# Nanobody mutations against a helix-turn-helix domain-containing protein

Target, a helix-turn-helix domain-containing protein: MYKPPSKNLLRAARVALGFDQQKLADLSGLSVRTVYRVEKGDALLESVLEIQKALEREGIEFVDETDSKGSGIRLPKEADATHKK

Starting binder, a 120-residue nanobody (VHH): QVQLQESGGGLVQPGGSLRLSCAASGSISNIYGMGWYRQTPGNQRELVATIFSDGSRKYADSLKGRFTISRENAENTVYLQMNSLKPEDTAIYYCKYLVRRGRLTYDDYWGQGTQVTVSS

A model of the two together, with the target as the first chain:
């Protein structure tokens, strides 16, 4: 059975991308209240999966735990769309 | 500069139907999504429905089954079909286009709003 990223990883991913909750709600097609509930761990699995999908679309990679480390995130590289060098 | 114009609002009896339209005044590239929001006095705008560029649709949970969002690509038009209307659906309805300008960079385009009133 697939296990979605934790509420803490989902929130960390949003903040790392520079999105407030309203922007993530817009990008995922959810209400801002639903984004809030997902980040509190108090939402339906469907909503969690929609948030995960939206974050992955923006370049987040969720990384599974290992024997010695918990699960994590990898951030997108700046090179593919808005790289400003 | 692109402007959005809603139409189709008005007064309707409970149980009735309305079809809202929203058209853009010019060409828009890189549309991520188009949607409808509504607002009652003293409250924040709330999501009603969104249709994304990949064709997927999302609806507010409380509105499932009564409202349908659709689009017409050739005319940059989005529609909201509202059936089985209830007095609590009374609000100003706004369309919104979400346009992607780059990774993590988006512009919001809002319409001016159209009043929907459901009253006997």
């Amino acid at each position: 059975m697939y296990k979605p990223p934790s509420k803490n990883l989902l929130r960390a991913a949003r903040v790392a991308l520079g999105f407030d909750q309203q922007k993530l709600a817009d990008l995922s097609g959810l209400s801002v209240r639903t984004v809030y509930r997902v980040e509190k761990g108090d939402a339906l699995l469907e909503s969690v999966l929609e948030i995960q999908k939206a974050l992955e679309r923006e370049g987040i990679e969720f990384v599974d735990e290992t024997d010695s480390k918990g699960s994590g995130i990898r951030l997108p590289k700046e090179a593919d769309a808005t790289h400003k060098k | 500069q692109v402007q959005l114009q809603e139409s189709g609002g008005g007064l309707v009896q409970p149980g009735g139907s309305l079809r809202l339209s929203c058209a853009a005044s010019g060409s828009i590239s890189n549309i991520y999504g188009m949607g409808w929001y509504r607002q009652t006095p003293g409250n924040q705008r709330e999501l009603v429905a969104t249709i994304f560029s990949d064709g997927s649709r999302k609806y507010a949970d409380s509105l499932k089954g009564r409202f349908t969002i659709s689009r017409e690509n050739a005319e940059n038009t989005v529609y909201l079909q509202m059936n089985s209307l209830k007095p609590e659906d009374t609000a100003i309805y706004y369309c919104k286009y979400l346009v992607r300008r780059g990774r993590l960079t988006y512009d919001d385009y809002w319409g001016q709003g159209t009043q929907v009133t459901v009253s006997s």

The site comprised the target's helical residues K23, D26, L27 and S28, the following loop at G29 and L30, helical E50, R57 and E58, and nonpolar L17 and F19. Residues are numbered sequentially along each chain, not by an antibody scheme.

All structures and outcomes here were predicted, and none was measured. Each step mutated the binder of the baseline, the best design up to that point.

## 1. Y32L and Y106A

Y32 in CDR1 lay against target L27 and hydrogen-bonded to its backbone and to R57. Y106 in CDR3 touched target L27 and hydrogen-bonded to E58. The predicted effect of Y32L with Y106A on binding was strongly unfavorable. The variant could not be placed reliably, possibly because both aromatic rings and their hydrogen bonds were gone.

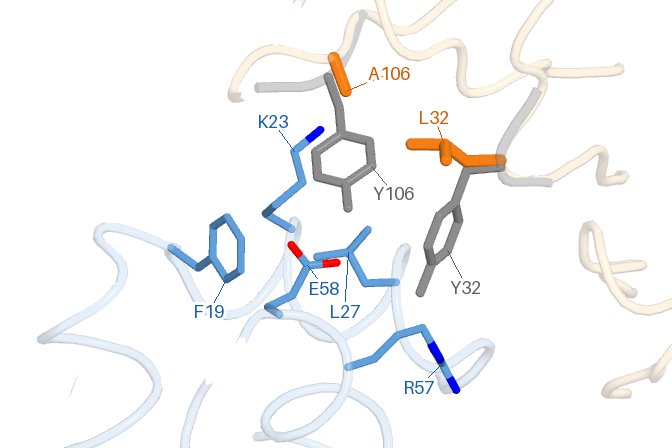
Y32L and Y106A overlaid on the earlier pose near target L27, R57 and E58, with old side chains gray, new ones orange and target residues blue. These views use one predicted model apiece and draw its polar contacts as dashes; the text goes by what most predictions agree on, which may be fewer bonds.

## 2. K96R and D108E

In CDR3, K96 formed a salt bridge with target D26, while D108 paired with target K23 and sat near the like-charged D26. Introduced together, K96R and D108E severely impaired predicted binding. No dependable pose emerged. Both charges were preserved, so the longer side chains may have fitted poorly, although their effects were not separated.

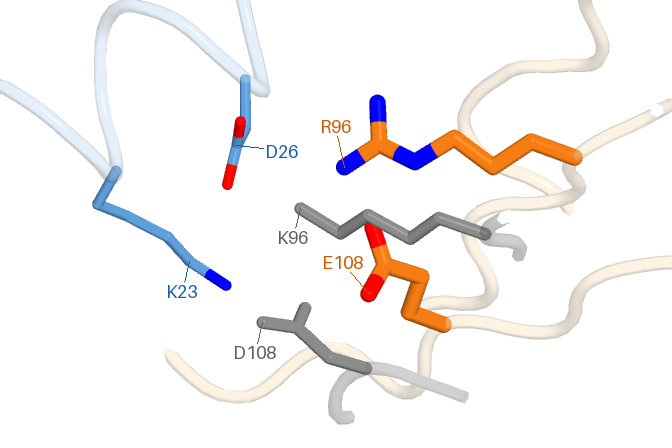
K96R and D108E beside target K23 and D26.

## 3. D108Y

D108Y removed the acid lying between attractive target K23 and repulsive D26. The variant was predicted to bind less strongly than the baseline. Its pose was uncertain; lost charge or added bulk may have outweighed any relief from repulsion.

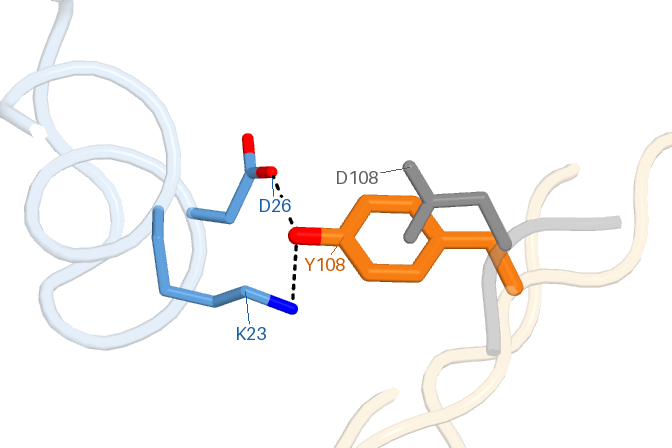
D108Y beside target K23 and D26.

## 4. Y32L

Y32L alone replaced the tyrosine linking target L27 and R57. According to the prediction, it made the binder worse at holding the target. The binding mode was unresolved, but leucine cannot supply the hydroxyl's hydrogen bonds. The loss was smaller than in step 1, suggesting that Y106A had also contributed there.

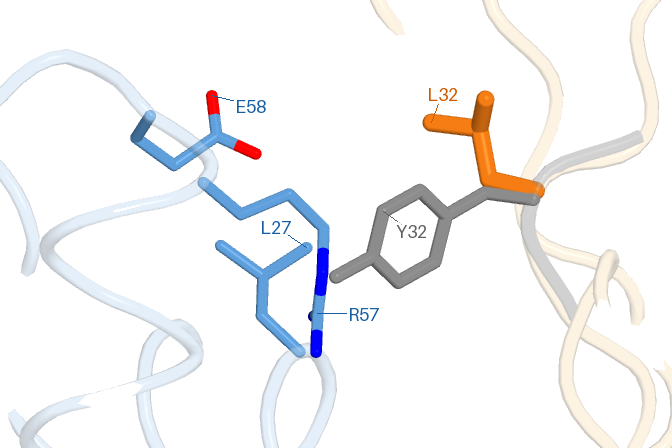
Y32L overlaid on the earlier pose near target L27, R57 and E58.

## 5. S56H

S56H altered a CDR2 serine with no consistent target contact. The target was expected to be bound about as well as by the baseline, which was retained. H56 only grazed target E50, and binder K58 lost its salt bridge to that residue, so the changes may have offset each other.

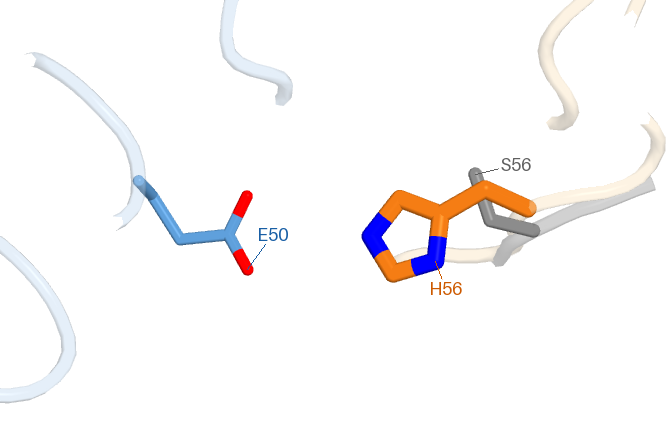
S56H near target E50.

## 6. Y106R

Y106R put a positive charge in place of the ring contacting target L27 and E58. The computed result was a large loss in affinity. No reliable pose was found. Arginine could in principle pair with E58, but probably suited the nonpolar L27 surface poorly.

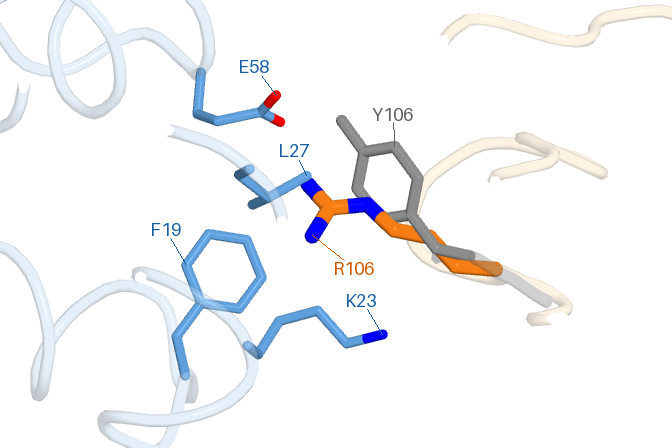
Y106R overlaid on the earlier pose near target F19, K23, L27 and E58.

## 7. Y106M

Y106M replaced the same ring with a flexible, nonpolar chain. Its predicted effect on binding was unfavorable, though less so than arginine's. The pose was again uncertain, and hydrophobicity alone seemed insufficient here.

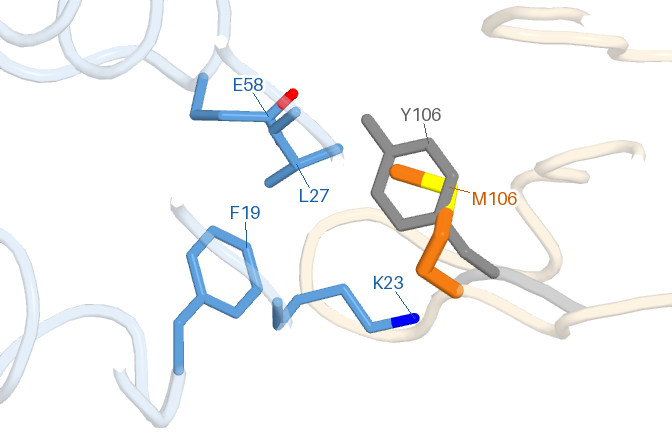
Y106M near target F19, K23, L27 and E58.

## 8. K96N

K96N exchanged the lysine paired with target D26 for a short, neutral amide. Placed in the baseline, it sharply weakened modelled binding. The complex had no trustworthy arrangement, consistent with a need for the salt bridge.

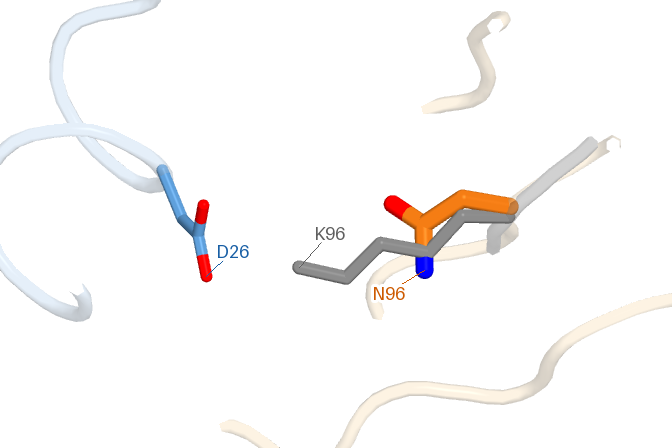
K96N overlaid on the earlier pose near target D26.

## 9. F52Y

F52Y added a hydroxyl to the CDR2 ring resting on target L27, S28 and G29. This variant was predicted to bind more weakly than the baseline. Its placement was unreliable; the closely apposed target surface may have left little room for a hydroxyl.

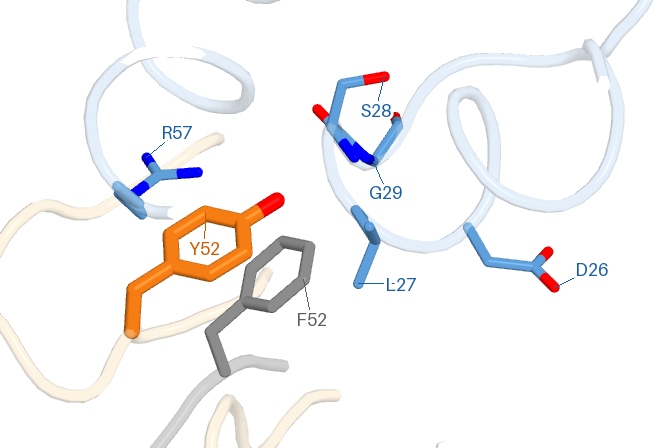
F52Y near target L27, S28, G29 and R57.

## 10. G102Q

G102Q changed a CDR3 glycine that only brushed target A81. The prediction indicated a better hold on the target, and the variant became the baseline. Q102 made no persistent contact, but binder R103 gained a salt bridge with target E78, which binder L104 also touched. Replacing the flexible glycine may have acted indirectly, by shaping the loop.

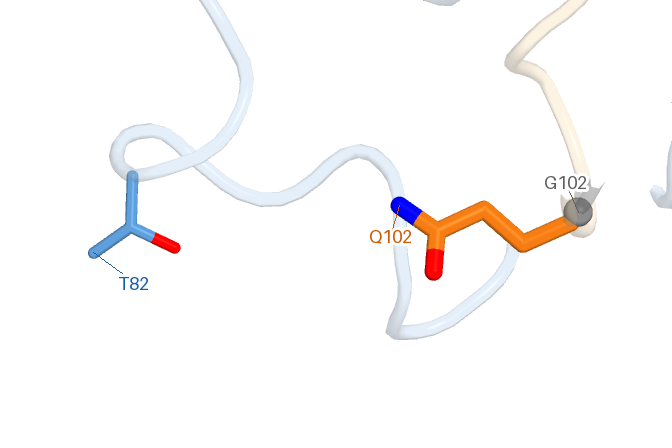
G102Q near target T82.

## 11. S56H and Y106F

S56 still lacked a regular contact, while Y106 touched target K23, L27 and E58, hydrogen-bonding to the last. Following S56H and Y106F, the target was expected to be bound better than by the baseline, and both were carried forward.

H56 lay against target E50 and hydrogen-bonded to it, and F106 met nonpolar F19 and L27. Binder R100 gained a salt bridge with target E58, perhaps compensating for the missing hydroxyl, and binder K58 switched from E50 to E46 as its salt-bridge partner. The binder's Y37 hydrogen bond to D26 and L104 contact with E78 were lost. S56H had been neutral on an earlier baseline, but Y106F was never tested alone, so credit remained shared.

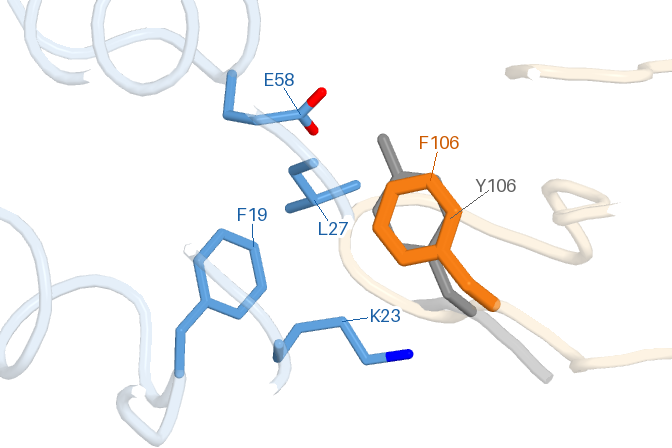
Y106F near target F19, K23, L27 and E58.

## 12. G33N

G33N added a side chain at a CDR1 position with no stable target contact. The computed result was a gain in affinity, and the mutation was kept. N33 hydrogen-bonded to the backbone of target D26, plausibly anchoring the loop. Binder T50, F52 and L98 gained contacts with target G29, R57 and L27, respectively, while binder L47 left G29.

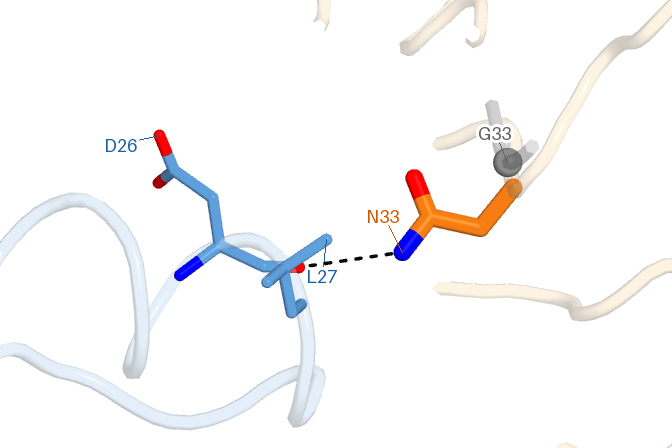
G33N beside target D26 and L27.

## 13. L98N

L98N made a polar residue of the CDR3 leucine resting against target D26 and L27. Its effect on binding was predicted to be unfavorable. N98 scarcely reached either residue, suggesting that nonpolar bulk was needed to fill this space.

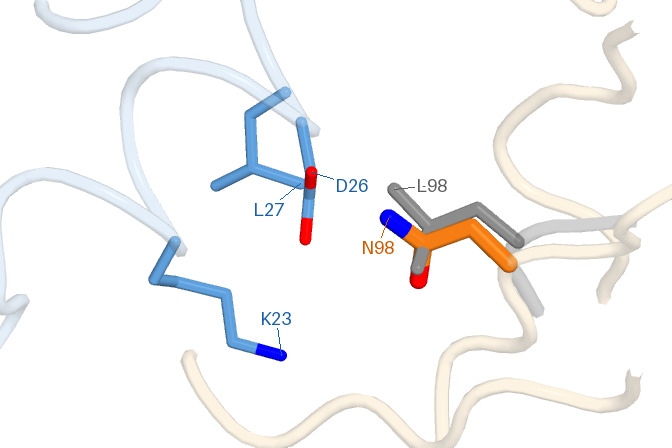
L98N near target K23, D26 and L27.

## 14. F52Y

F52Y was tested on the updated baseline, where the ring touched target L27, S28 and R57. The change greatly impaired predicted binding. Y52 hydrogen-bonded to the backbone of target L27, S28 and G29, and binder Y32 and D108 gained partners in E58 and K23. However, Y32 lost its bond to the L27 backbone and binder H56 left E50. The new hydroxyl apparently displaced more useful interactions, in line with a tight fit here.

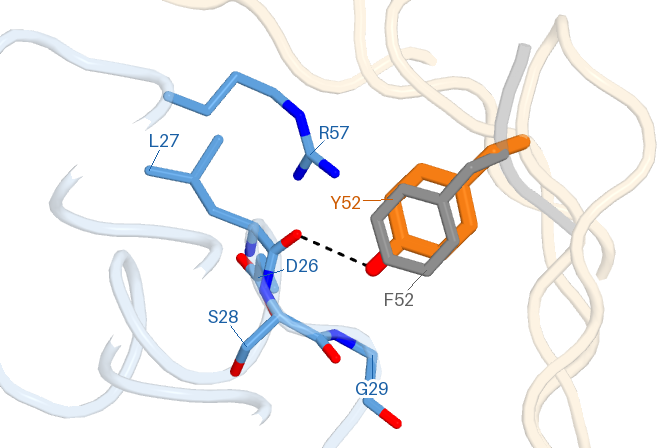
F52Y near target L27, S28, G29 and R57.

## 15. L98D

L98D introduced an acid where leucine met target D26 and L27. The variant was predicted to bind far less strongly than the baseline. D98 formed a salt bridge with target K23 but lay near D26, and binder K96 approached the like-charged K23. Repulsion on top of lost nonpolar contact may explain why aspartate fared worse than asparagine.

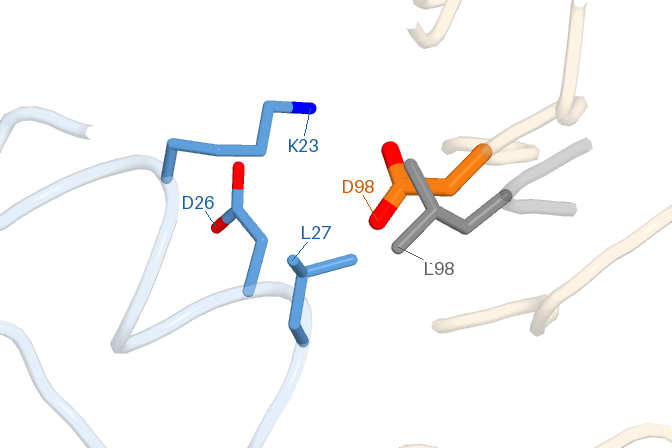
L98D near target K23, D26 and L27.

## 16. N33D

N33D replaced the amide bonded to the backbone of target D26 with a carboxylate. According to the model, the binder became much worse at holding the target. D33 made only marginal contact with D26 and L27, probably because it could not donate the hydrogen bond and faced another acid.

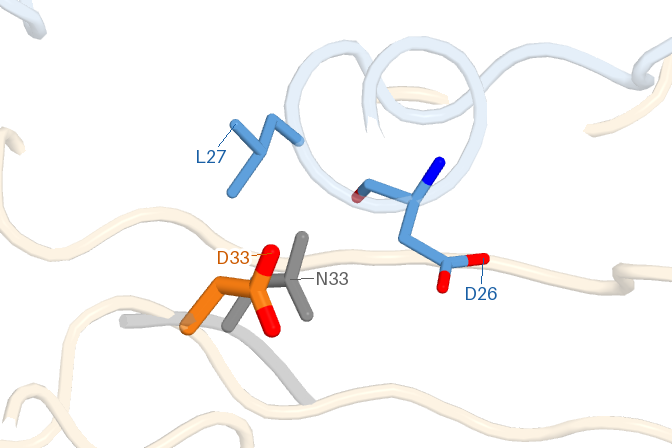
N33D beside target D26 and L27.

## 17. K58T and L98I

K58 in CDR2 paired with target E46 and touched E50, while L98 contacted target D26 and L27. With K58T and L98I, the target was expected to be bound better, and this variant became the baseline. T58 hydrogen-bonded to the backbone of target G29 and still touched E50, while binder framework residue K64 took over the E46 salt bridge. I98 remained against D26. The added backbone bond may have helped, but neither mutation was tested alone.

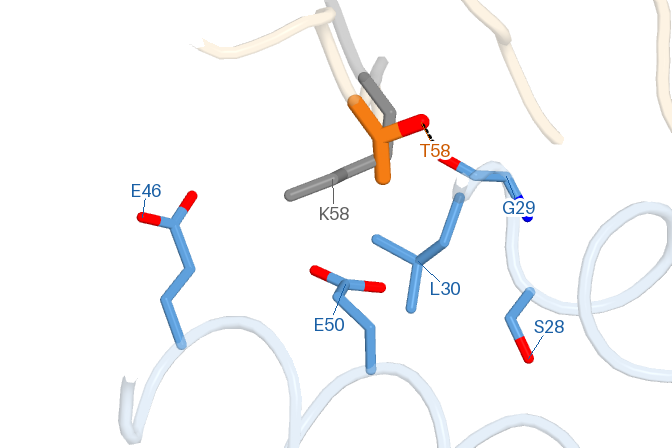
K58T near target G29, E46 and E50.

## 18. T58Q and F106Y

T58 bonded to the backbone of target G29 and touched E50, and F106 lay against target L27 and E58. For T58Q with F106Y, the computed result was a large loss in affinity. Q58 touched G29 and E50 without the backbone bond, while Y106 hydrogen-bonded to E58 and binder D108 regained target K23. The missing G29 bond was a plausible cause, but the mutations were not separated.

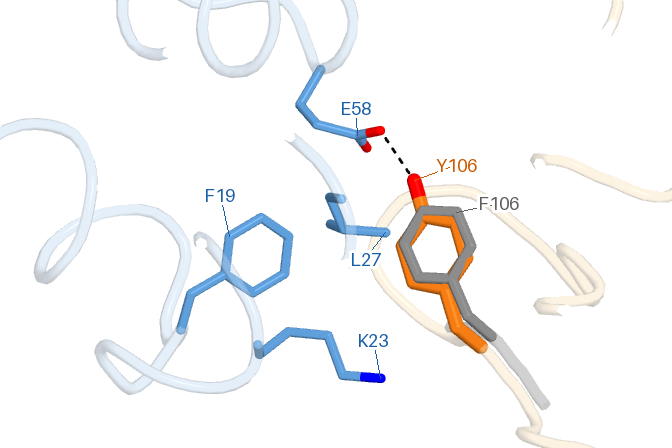
F106Y near target F19, K23, L27 and E58.

## Final design and interface requirements

The best design came from step 17 and carried G33N, S56H, K58T, L98I, G102Q and Y106F. It ranked far above the starting binder, with a confidently predicted interface.

Final sequence: QVQLQESGGGLVQPGGSLRLSCAASGSISNIYNMGWYRQTPGNQRELVATIFSDGHRTYADSLKGRFTISRENAENTVYLQMNSLKPEDTAIYYCKYIVRRQRLTFDDYWGQGTQVTVSS

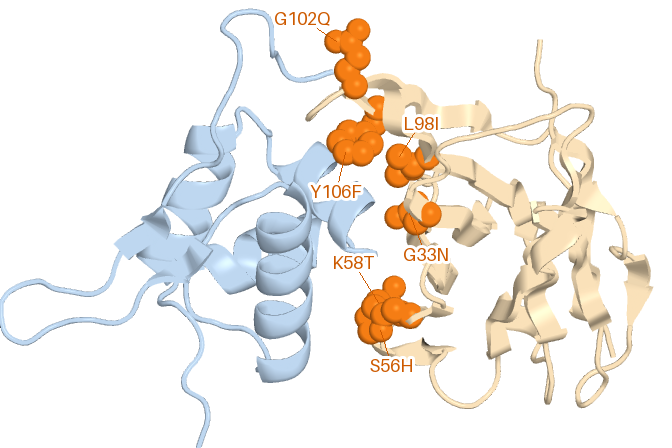
The final complex, with the target pale blue, the binder pale orange and side chains differing from the start as orange spheres.

The predictions favored aromatic binder residues around target L27: tyrosine at 32, and phenylalanine at 52 and 106. Aliphatic I98 covered target D26, and L104 met target L17, F19 and E58. Neutral hydrogen-bond donors suited the exposed target backbone, with Y32 at L27, N33 at D26 and T58 at G29.

Around this core, binder H56 hydrogen-bonded to target E50 and K53, while binder K96, K64 and R100 paired with target D26, E46 and E58. Glutamine was preferred to glycine at 102 despite making no lasting contact.

The predictions disfavored acids at 33 or 98 near target D26, asparagine at 96 or 98, tyrosine at 52 or 108, and loss of the ring at 32 or 106. A new hydrogen bond or salt bridge was no guarantee of improvement when established contacts were lost with it.